The site on this cupin type-2 domain-containing protein mixes greasy side chains with acidic ones, so a binder must cover hydrophobic surface while accommodating negative charge beside it. Every structure here is a prediction, and every verdict on binding is inferred from those structures, with nothing measured.

The target's sequence: MVYCYALCAMNAENTLQLFEDAYGGGEEVIQLPPEDPTEIICVIHPTDEHPEWSRAVAAIEKSVPHVHRITTETYRMIRGVLHLHCDDEVHRLVEGDVYVVHPGQVHWGETKEDDDLAIVDVECRPGWTAEDHILV

The starting binder, a 76-residue minibinder and the first lead: QEIALYYASKKRFYIAYKDDDGEYHWIEYDRKTKKLKSSKGFKVSEEIKEIIKEYAKKFLGDDYEEVKDEIEEILK

The predicted pose of the binder on its target:
């Protein structure tokens, strides 16, 4: 089976395999939502063990608008193109770009139809928690 | 009011709901320890209660029967 390259929709099977190949398959992998995900997150440096900072790699077709009360997030683009919405601005990020989301900023990202799926390294200080992931 | 965030992994199941006052209510199940946790003062409509139970039943699998009564108490 061959998927058309021009379709930027998430292929969860391929994304899971990519993370497994890159990180060895022992890491926690989170699908959002669990069925037909539009964001898949591979937790590299979990908050549970290191509350002062965390790191994850995310594949983002479309994330849900949210805000953090305490955590600063640093996005480092690994591959693809991400349109990061942050408050009233939209930032087009490409490989090698870095963007910092501060506490209190409402943000979400998307990969547009004609762009390659965004893969992003996300570092959080202090570490990311689900309780600090506040949907708006 | 709606389900705000939910996910299931090999390590846990998590579900959060935003009430009409904008407060978050959440339930977390740790698959290794088999312990259930929740936010304090959980408040839920009957419609959302049924959705939460449906997702818990689906994603906890065999473990659901072990924590079913505790989930019902949280949702009460």
């Amino acid at each position: 089976m061959v998927y058309c390259y021009a379709l930027c929709a998430m292929n969860a099977e391929n994304t899971l395999q990519l993370f497994e190949d890159a990180y060895g398959g022992g890491e926690e992998v989170i699908q959002l939502p669990p069925e037909d995900p539009t964001e898949i997150i591979c937790v590299i440096h979990p908050t549970d063990e290191h509350p002062e900072w965390s790191r994850a790699v995310a594949a983002i077709e479309k994330s849900v608008p949210h805000v953090h009360r305490i955590t600063t997030e640093t996005y480092r683009m690994i591959r693809g193109v991400l349109h990061l919405h942050c408050d009233d601005e939209v930032h087009r990020l490409v490989e090698g770009d870095v963007y910092v989301v501060h506490p209190g900023q409402v943000h979400w990202g998307e990969t547009k139809e004609d762009d390659d799926l965004a893969i992003v390294d996300v570092e959080c200080r202090p570490g990311w928690t689900a309780e600090d992931h506040i949907l708006v | 009011q709606e389900i705000a965030l939910y996910y299931a992994s090999k390590k846990r199941f998590y579900i959060a709901y935003k009430d009409d006052d904008g407060e978050y209510h959440w339930i977390e199940y740790d698959r290794k320890t088999k312990k259930l946790k929740s936010s304090k003062g959980f408040k839920v409509s009957e419609e959302i209660k049924e959705i939460i139970k449906e997702y818990a039943k689906k994603f906890l699998g065999d473990d659901y029967e072990e924590v079913k009564d505790e989930i019902e108490e949280i949702l009460k």

Each candidate is built from the current lead and compared with it. Changes always refer to the binder.

How does A4N+F59W look for binding? Unremarkable, with predicted binding about unchanged, so the lead stays. On the first strand, N4 trades alanine's contact with target L135 for a hydrogen bond to the backbone of target H133. In the helix, W59 covers target P34 and E35 just as phenylalanine does.

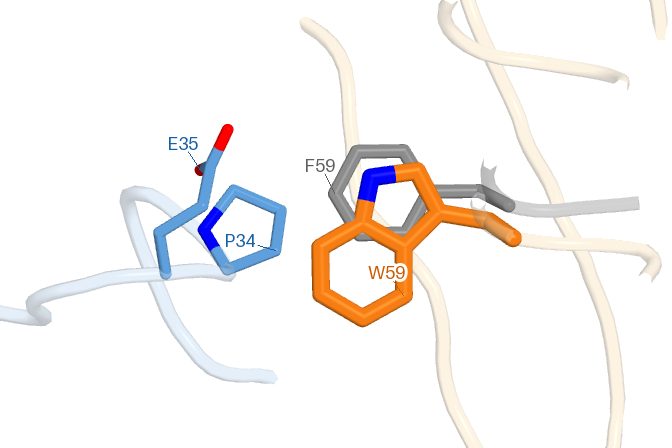
F59W beside target P34 and E35, with the old side chain gray, the new one orange and target residues blue. These views use one predicted model apiece and draw its polar contacts as dashes; some don't hold up in repeat predictions, and the text doesn't count them.

Does the L5M+K18D variant bind more or less avidly than the current lead? Less avidly, by prediction. In the lead, L5 rests against target H133, while K18, on the second strand, grazes target L135 and V136. The candidate has no reliable placement, so its contacts cannot explain the loss.

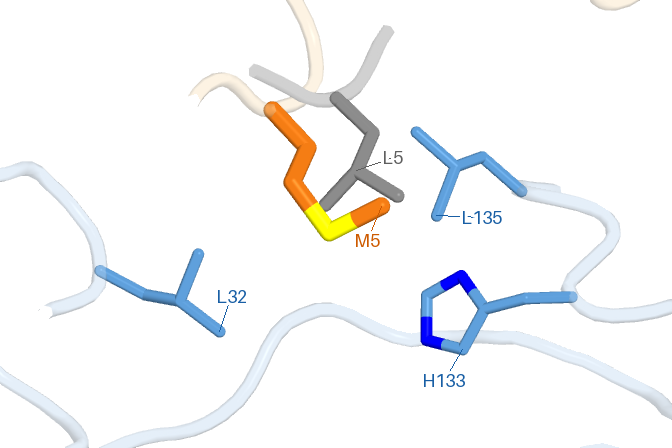
L5M with target L32, H133 and L135.

If the current lead acquires A4Q+Y6F, which way does binding move? Downward, the prediction says. The changes enlarge the side chain facing target L135 and strip the hydroxyl from the ring lying on target P33 and P34. The modelled complex becomes uncertain, and either could be responsible.

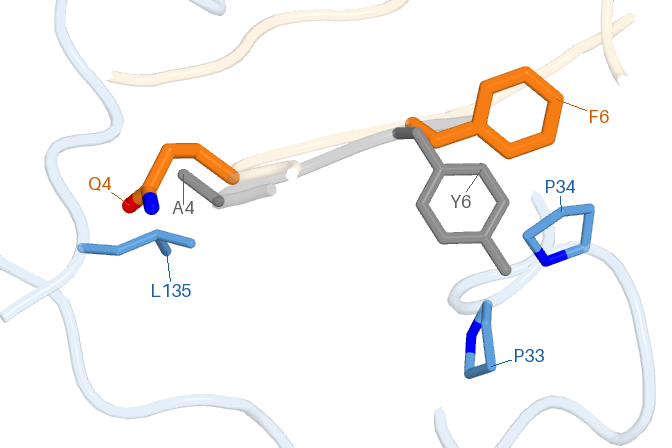
A4Q and Y6F with target P33, P34 and L135.

How does Y6I+Y7F look? Poor; predicted binding deteriorates. These first-strand tyrosines cover target P33 and P34, and target I30 and L32, respectively. No dependable arrangement emerges. Flat rings stack well against proline, so losing one at position 6 is a possible cause.

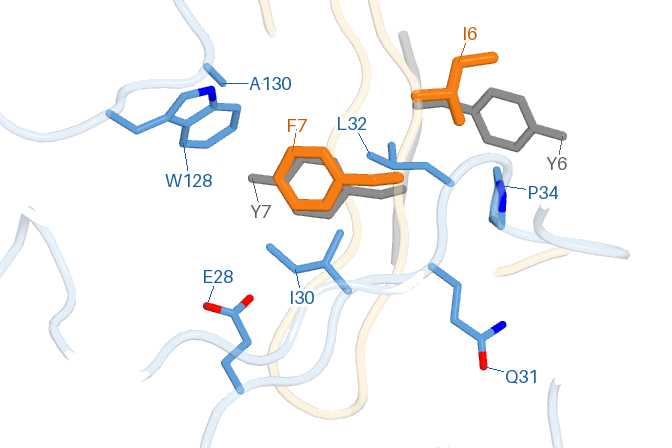
Y6I and Y7F near target I30, L32 and P34.

Is Y14W+Y24L a more or less avid binder? Less avid, as modelled. In the lead, Y14 on the second strand touches target A130, while Y24 on the third meets target I134 and hydrogen-bonds to the backbone of target L135. The candidate cannot be placed with confidence, leaving the cause open.

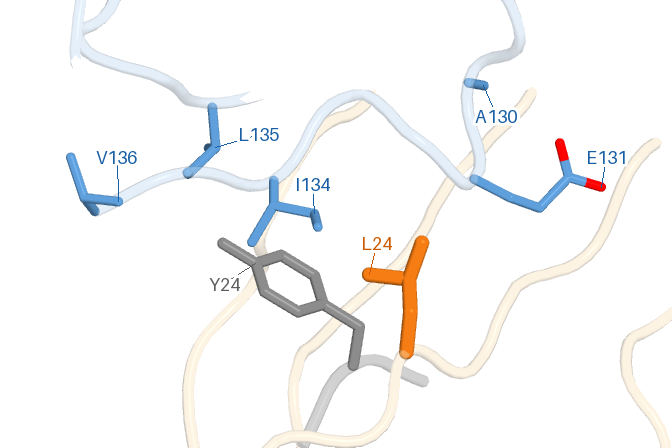
Y24L near target I134, L135 and V136.

Suppose the lead takes on A4I+R12S: where does binding go? It is expected to fall. Isoleucine adds branched bulk facing target L135, and serine cannot reproduce the salt bridges from second-strand R12 to target E28 and D48. Either might matter, but the placement is too doubtful to tell.

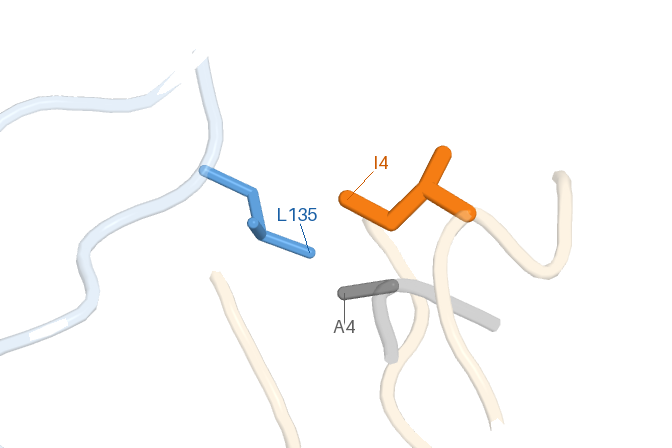
A4I beside target L135.

What are the prospects for A4L+K18E? Poor, with weaker binding predicted and no trustworthy arrangement. Leucine may crowd target L135 where alanine fits, and glutamate puts an acid near hydrophobic target L135 and V136. The two effects cannot be separated.

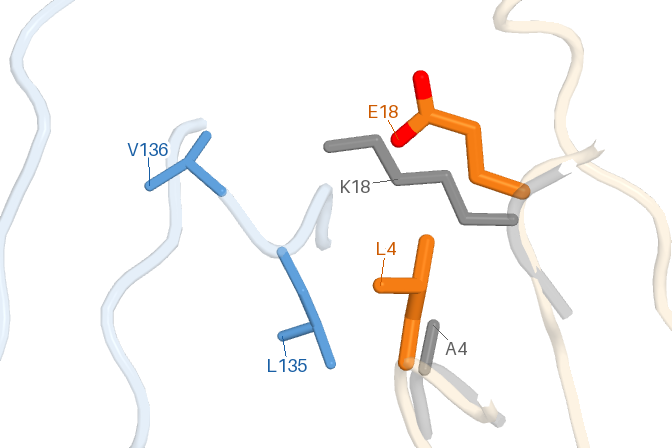
A4L and K18E with target L135 and V136.

Does L5E+Y24S bind more or less avidly? More avidly, by prediction, and it becomes the current lead. Where leucine meets only target H133, E5 hydrogen-bonds to it and also touches target L32, V64 and L135, despite the like charge of target E39 nearby. S24 keeps the contact with target I134 and the bond to the target L135 backbone.

Binder A16 now reaches target L135, and binder K18 touches target V136 and bonds to its backbone. A smaller residue 24 may let the sheet settle closer, though neither change is tested alone.

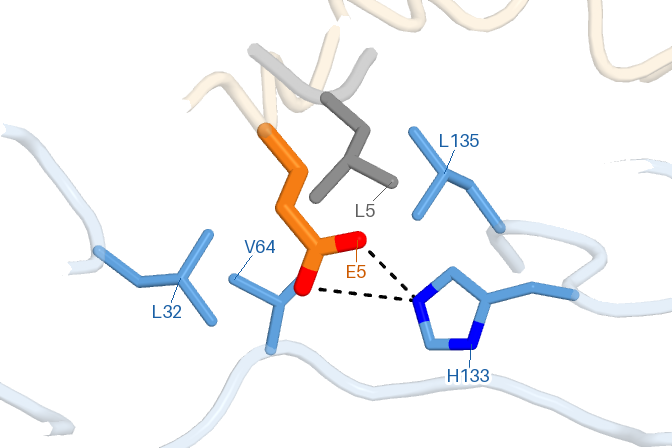
L5E among target L32, V64, H133 and L135.

Which way would K10H+K11H move binding? Downward, in the prediction. In this binder loop, K10 skims target G25 through E28, and K11 lies against target E28. Both histidines touch that glutamate, but being mostly neutral, they probably attract it less. Binder E5 also loses its packing against target H133.

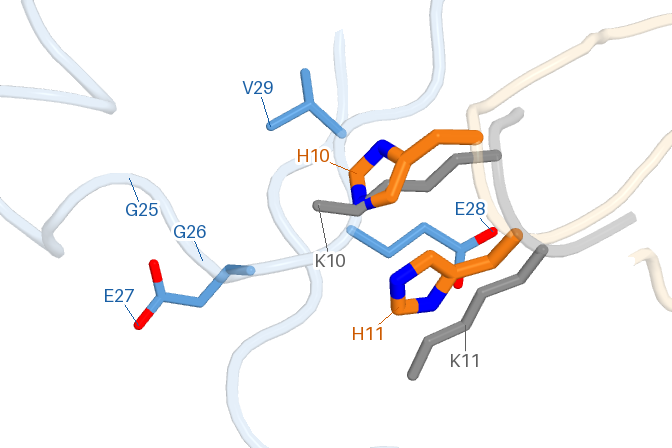
K10H and K11H beside target G25 through V29.

How does E5F+Y7W look for binding? Very poor; predicted binding drops sharply, and the complex has no reliable geometry. Phenylalanine cannot make E5's hydrogen bond to target H133, and tryptophan may be too large for the spot against target I30 and L32.

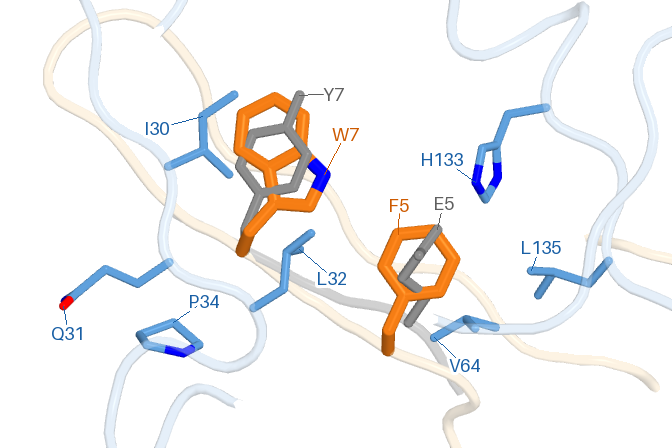
E5F and Y7W near target I30, L32, V64 and H133.

Does Y7F+Y17F bind more or less avidly than the lead? Far more avidly, as computed, making it the current lead. F7 stays against target I30 and L32, and second-strand residue 17 still only brushes target L135. Binder A4 regains contact with target L135, while E5 stops packing against target H133 and L135, and R12 loses its bridge to target D48.

These contacts hardly explain so large a gain. Shedding hydroxyls may make the rings easier to bury, which would point to Y6I as the trouble in the earlier Y6I+Y7F.

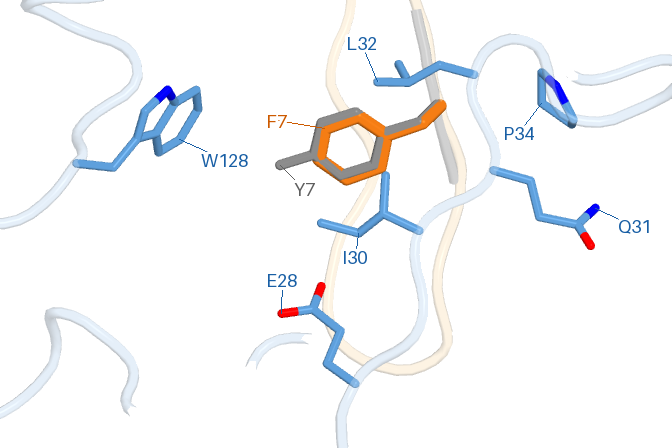
Y7F near target I30, L32 and P34.

If the lead acquires Y14R+F17Y, where does binding head? Steeply downward, by prediction. R14 still touches target A130, and Y17 remains marginal to target L135, but binder A4 loses its contact with that leucine. Charge may suit the nonpolar alanine poorly, or the restored hydroxyl may be costly.

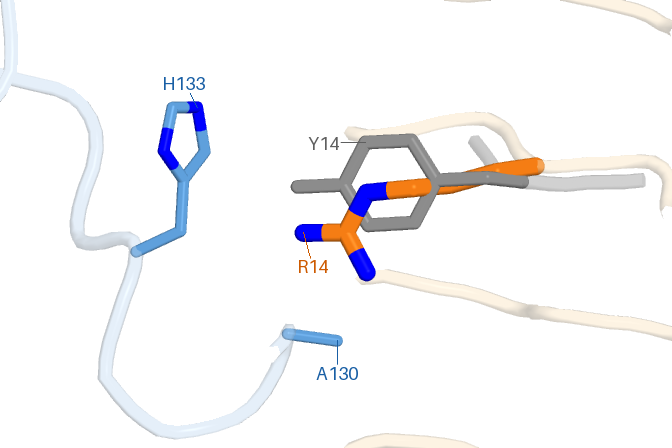
Y14R with target A130 and H133.

What is the outlook for K18L+F59Y? Promising: predicted binding improves, and this is now the current lead. L18 gives up lysine's contact and backbone bond with target V136 to lie against target L135, a natural hydrophobic pairing. Y59 touches target P34 as phenylalanine does. The contacts suggest leucine contributes more, without isolating it.

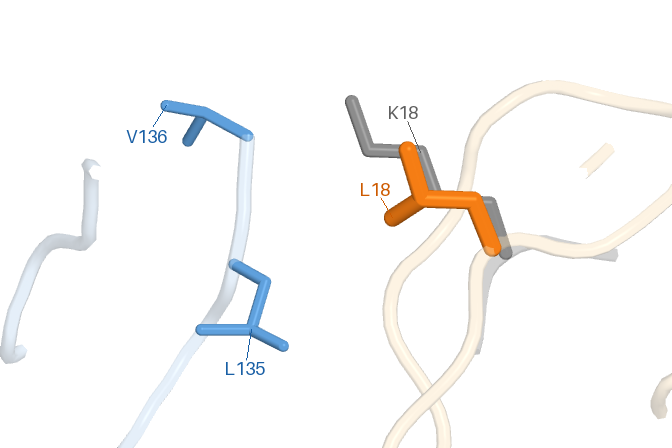
K18L beside target L135 and V136.

Is F7Y+S24Y more or less avid? Much less avid, as modelled. Y7 still meets target I30 and L32, but Y24 shifts from target I134 and L135 to L135 and V136, losing the backbone hydrogen bond. Binder A4 and A16 both leave target L135, although R12 recovers its bridge to target D48. Tyrosine's bulk at 24 may now hold the sheet away, and the hydroxyl at 7 may add to the cost.

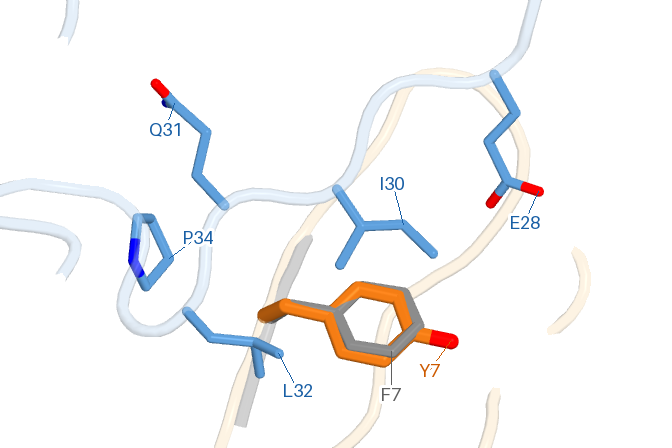
F7Y near target I30, L32 and P34.

Given E5D+Y6R, which direction does binding take? A large fall is predicted. The shorter D5 keeps target V64 and the bond to target H133 but misses target L32. R6 keeps target P33 and forms a salt bridge with target E35, but loses target P34. Binder Y14 gains contact with target W128, and Y59 bonds to target E35. The lost nonpolar coverage apparently outweighs these additions.

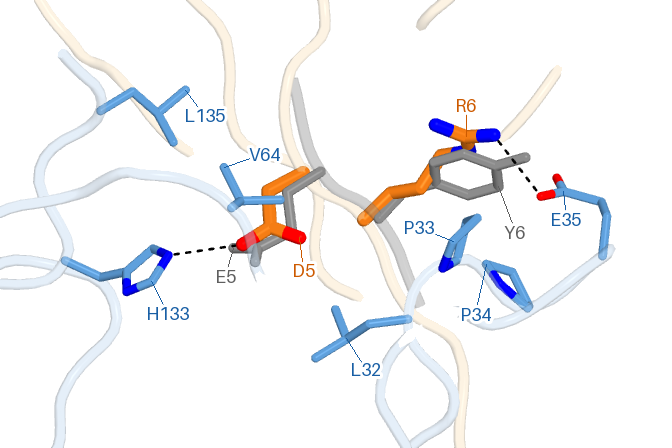
E5D and Y6R with target L32, P33, P34, E35, V64 and H133.

How does E5R+K10L look? Poor; computed binding declines. R5 touches target L32, V64 and H133 and removes the like-charge pairing with target E39, but forfeits the hydrogen bond to H133. L10 loses lysine's bond to the target G26 backbone and finds no stable partner. Those bonds may matter more than the relieved repulsion.

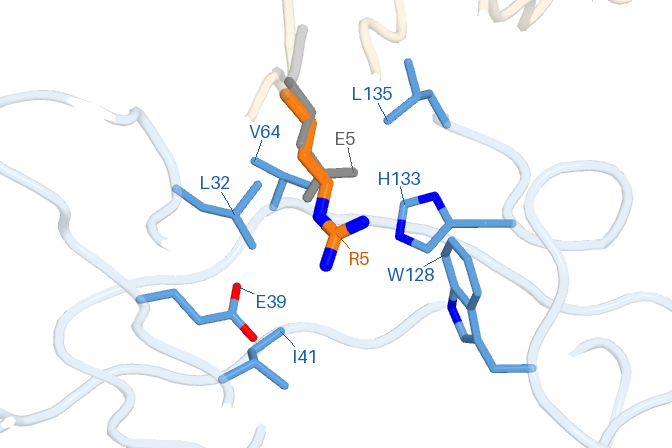
E5R near target L32, E39, V64 and H133.

Does A16P+E28K bind more or less avidly? Far less avidly, by prediction, with no credible placement. In the lead, A16 touches target L135, and the binder's own E28, on its third strand, lies at the fringe of target A130. Proline lacks a backbone NH and may disrupt the second strand, though the charge reversal could also contribute.

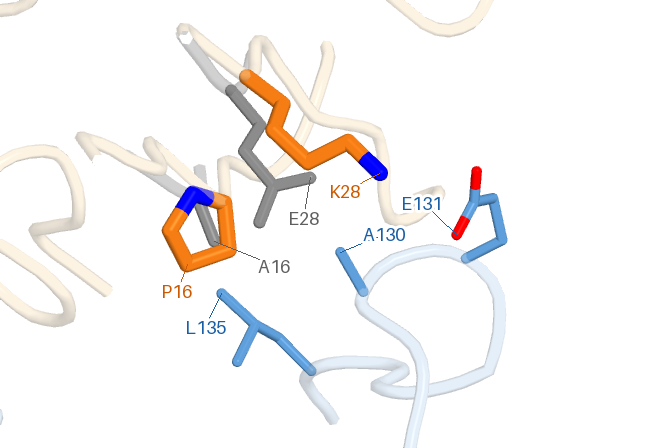
A16P and E28K with target A130, E131 and L135.

The best design carries L5E+Y7F+Y17F+K18L+Y24S+F59Y. It is predicted to bind far better than the start, through a confidently modelled interface.

Its sequence: QEIAEYFASKKRFYIAFLDDDGESHWIEYDRKTKKLKSSKGFKVSEEIKEIIKEYAKKYLGDDYEEVKDEIEEILK

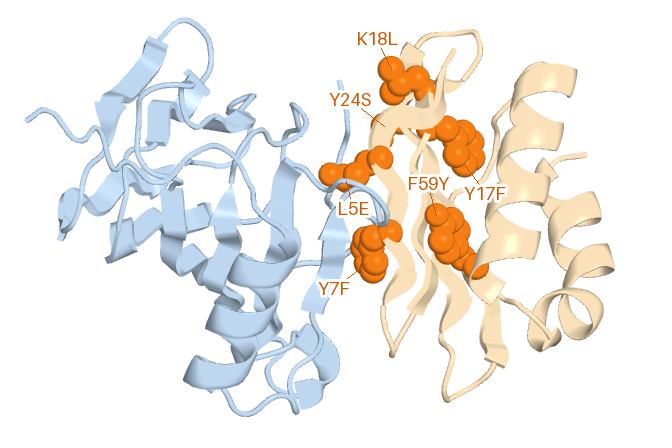
The final complex, with the target pale blue, the binder pale orange and side chains that differ from the start as orange spheres.

The predictions favor a binder that surrounds target L135 with small side chains at 4, 16 and 24 and a leucine at 18, with S24 bonding to the target backbone. They favor F7 against target I30 and L32, phenylalanine at 17, and aromatic rings at 6 and 59 over the target's prolines and at 14 beside target A130. At 5, glutamate offers both reach to target L32 and V64 and a hydrogen bond to target H133. Binder K10, K11 and R12 suit the target's G26 to E28 loop, and K58 pairs with target E35.

The predictions discourage bulk at 4, tryptophan at 7, proline at 16, removing the loop's positive charge, and trading nonpolar coverage for a salt bridge. Because every candidate pairs two changes, each single-position preference remains an inference.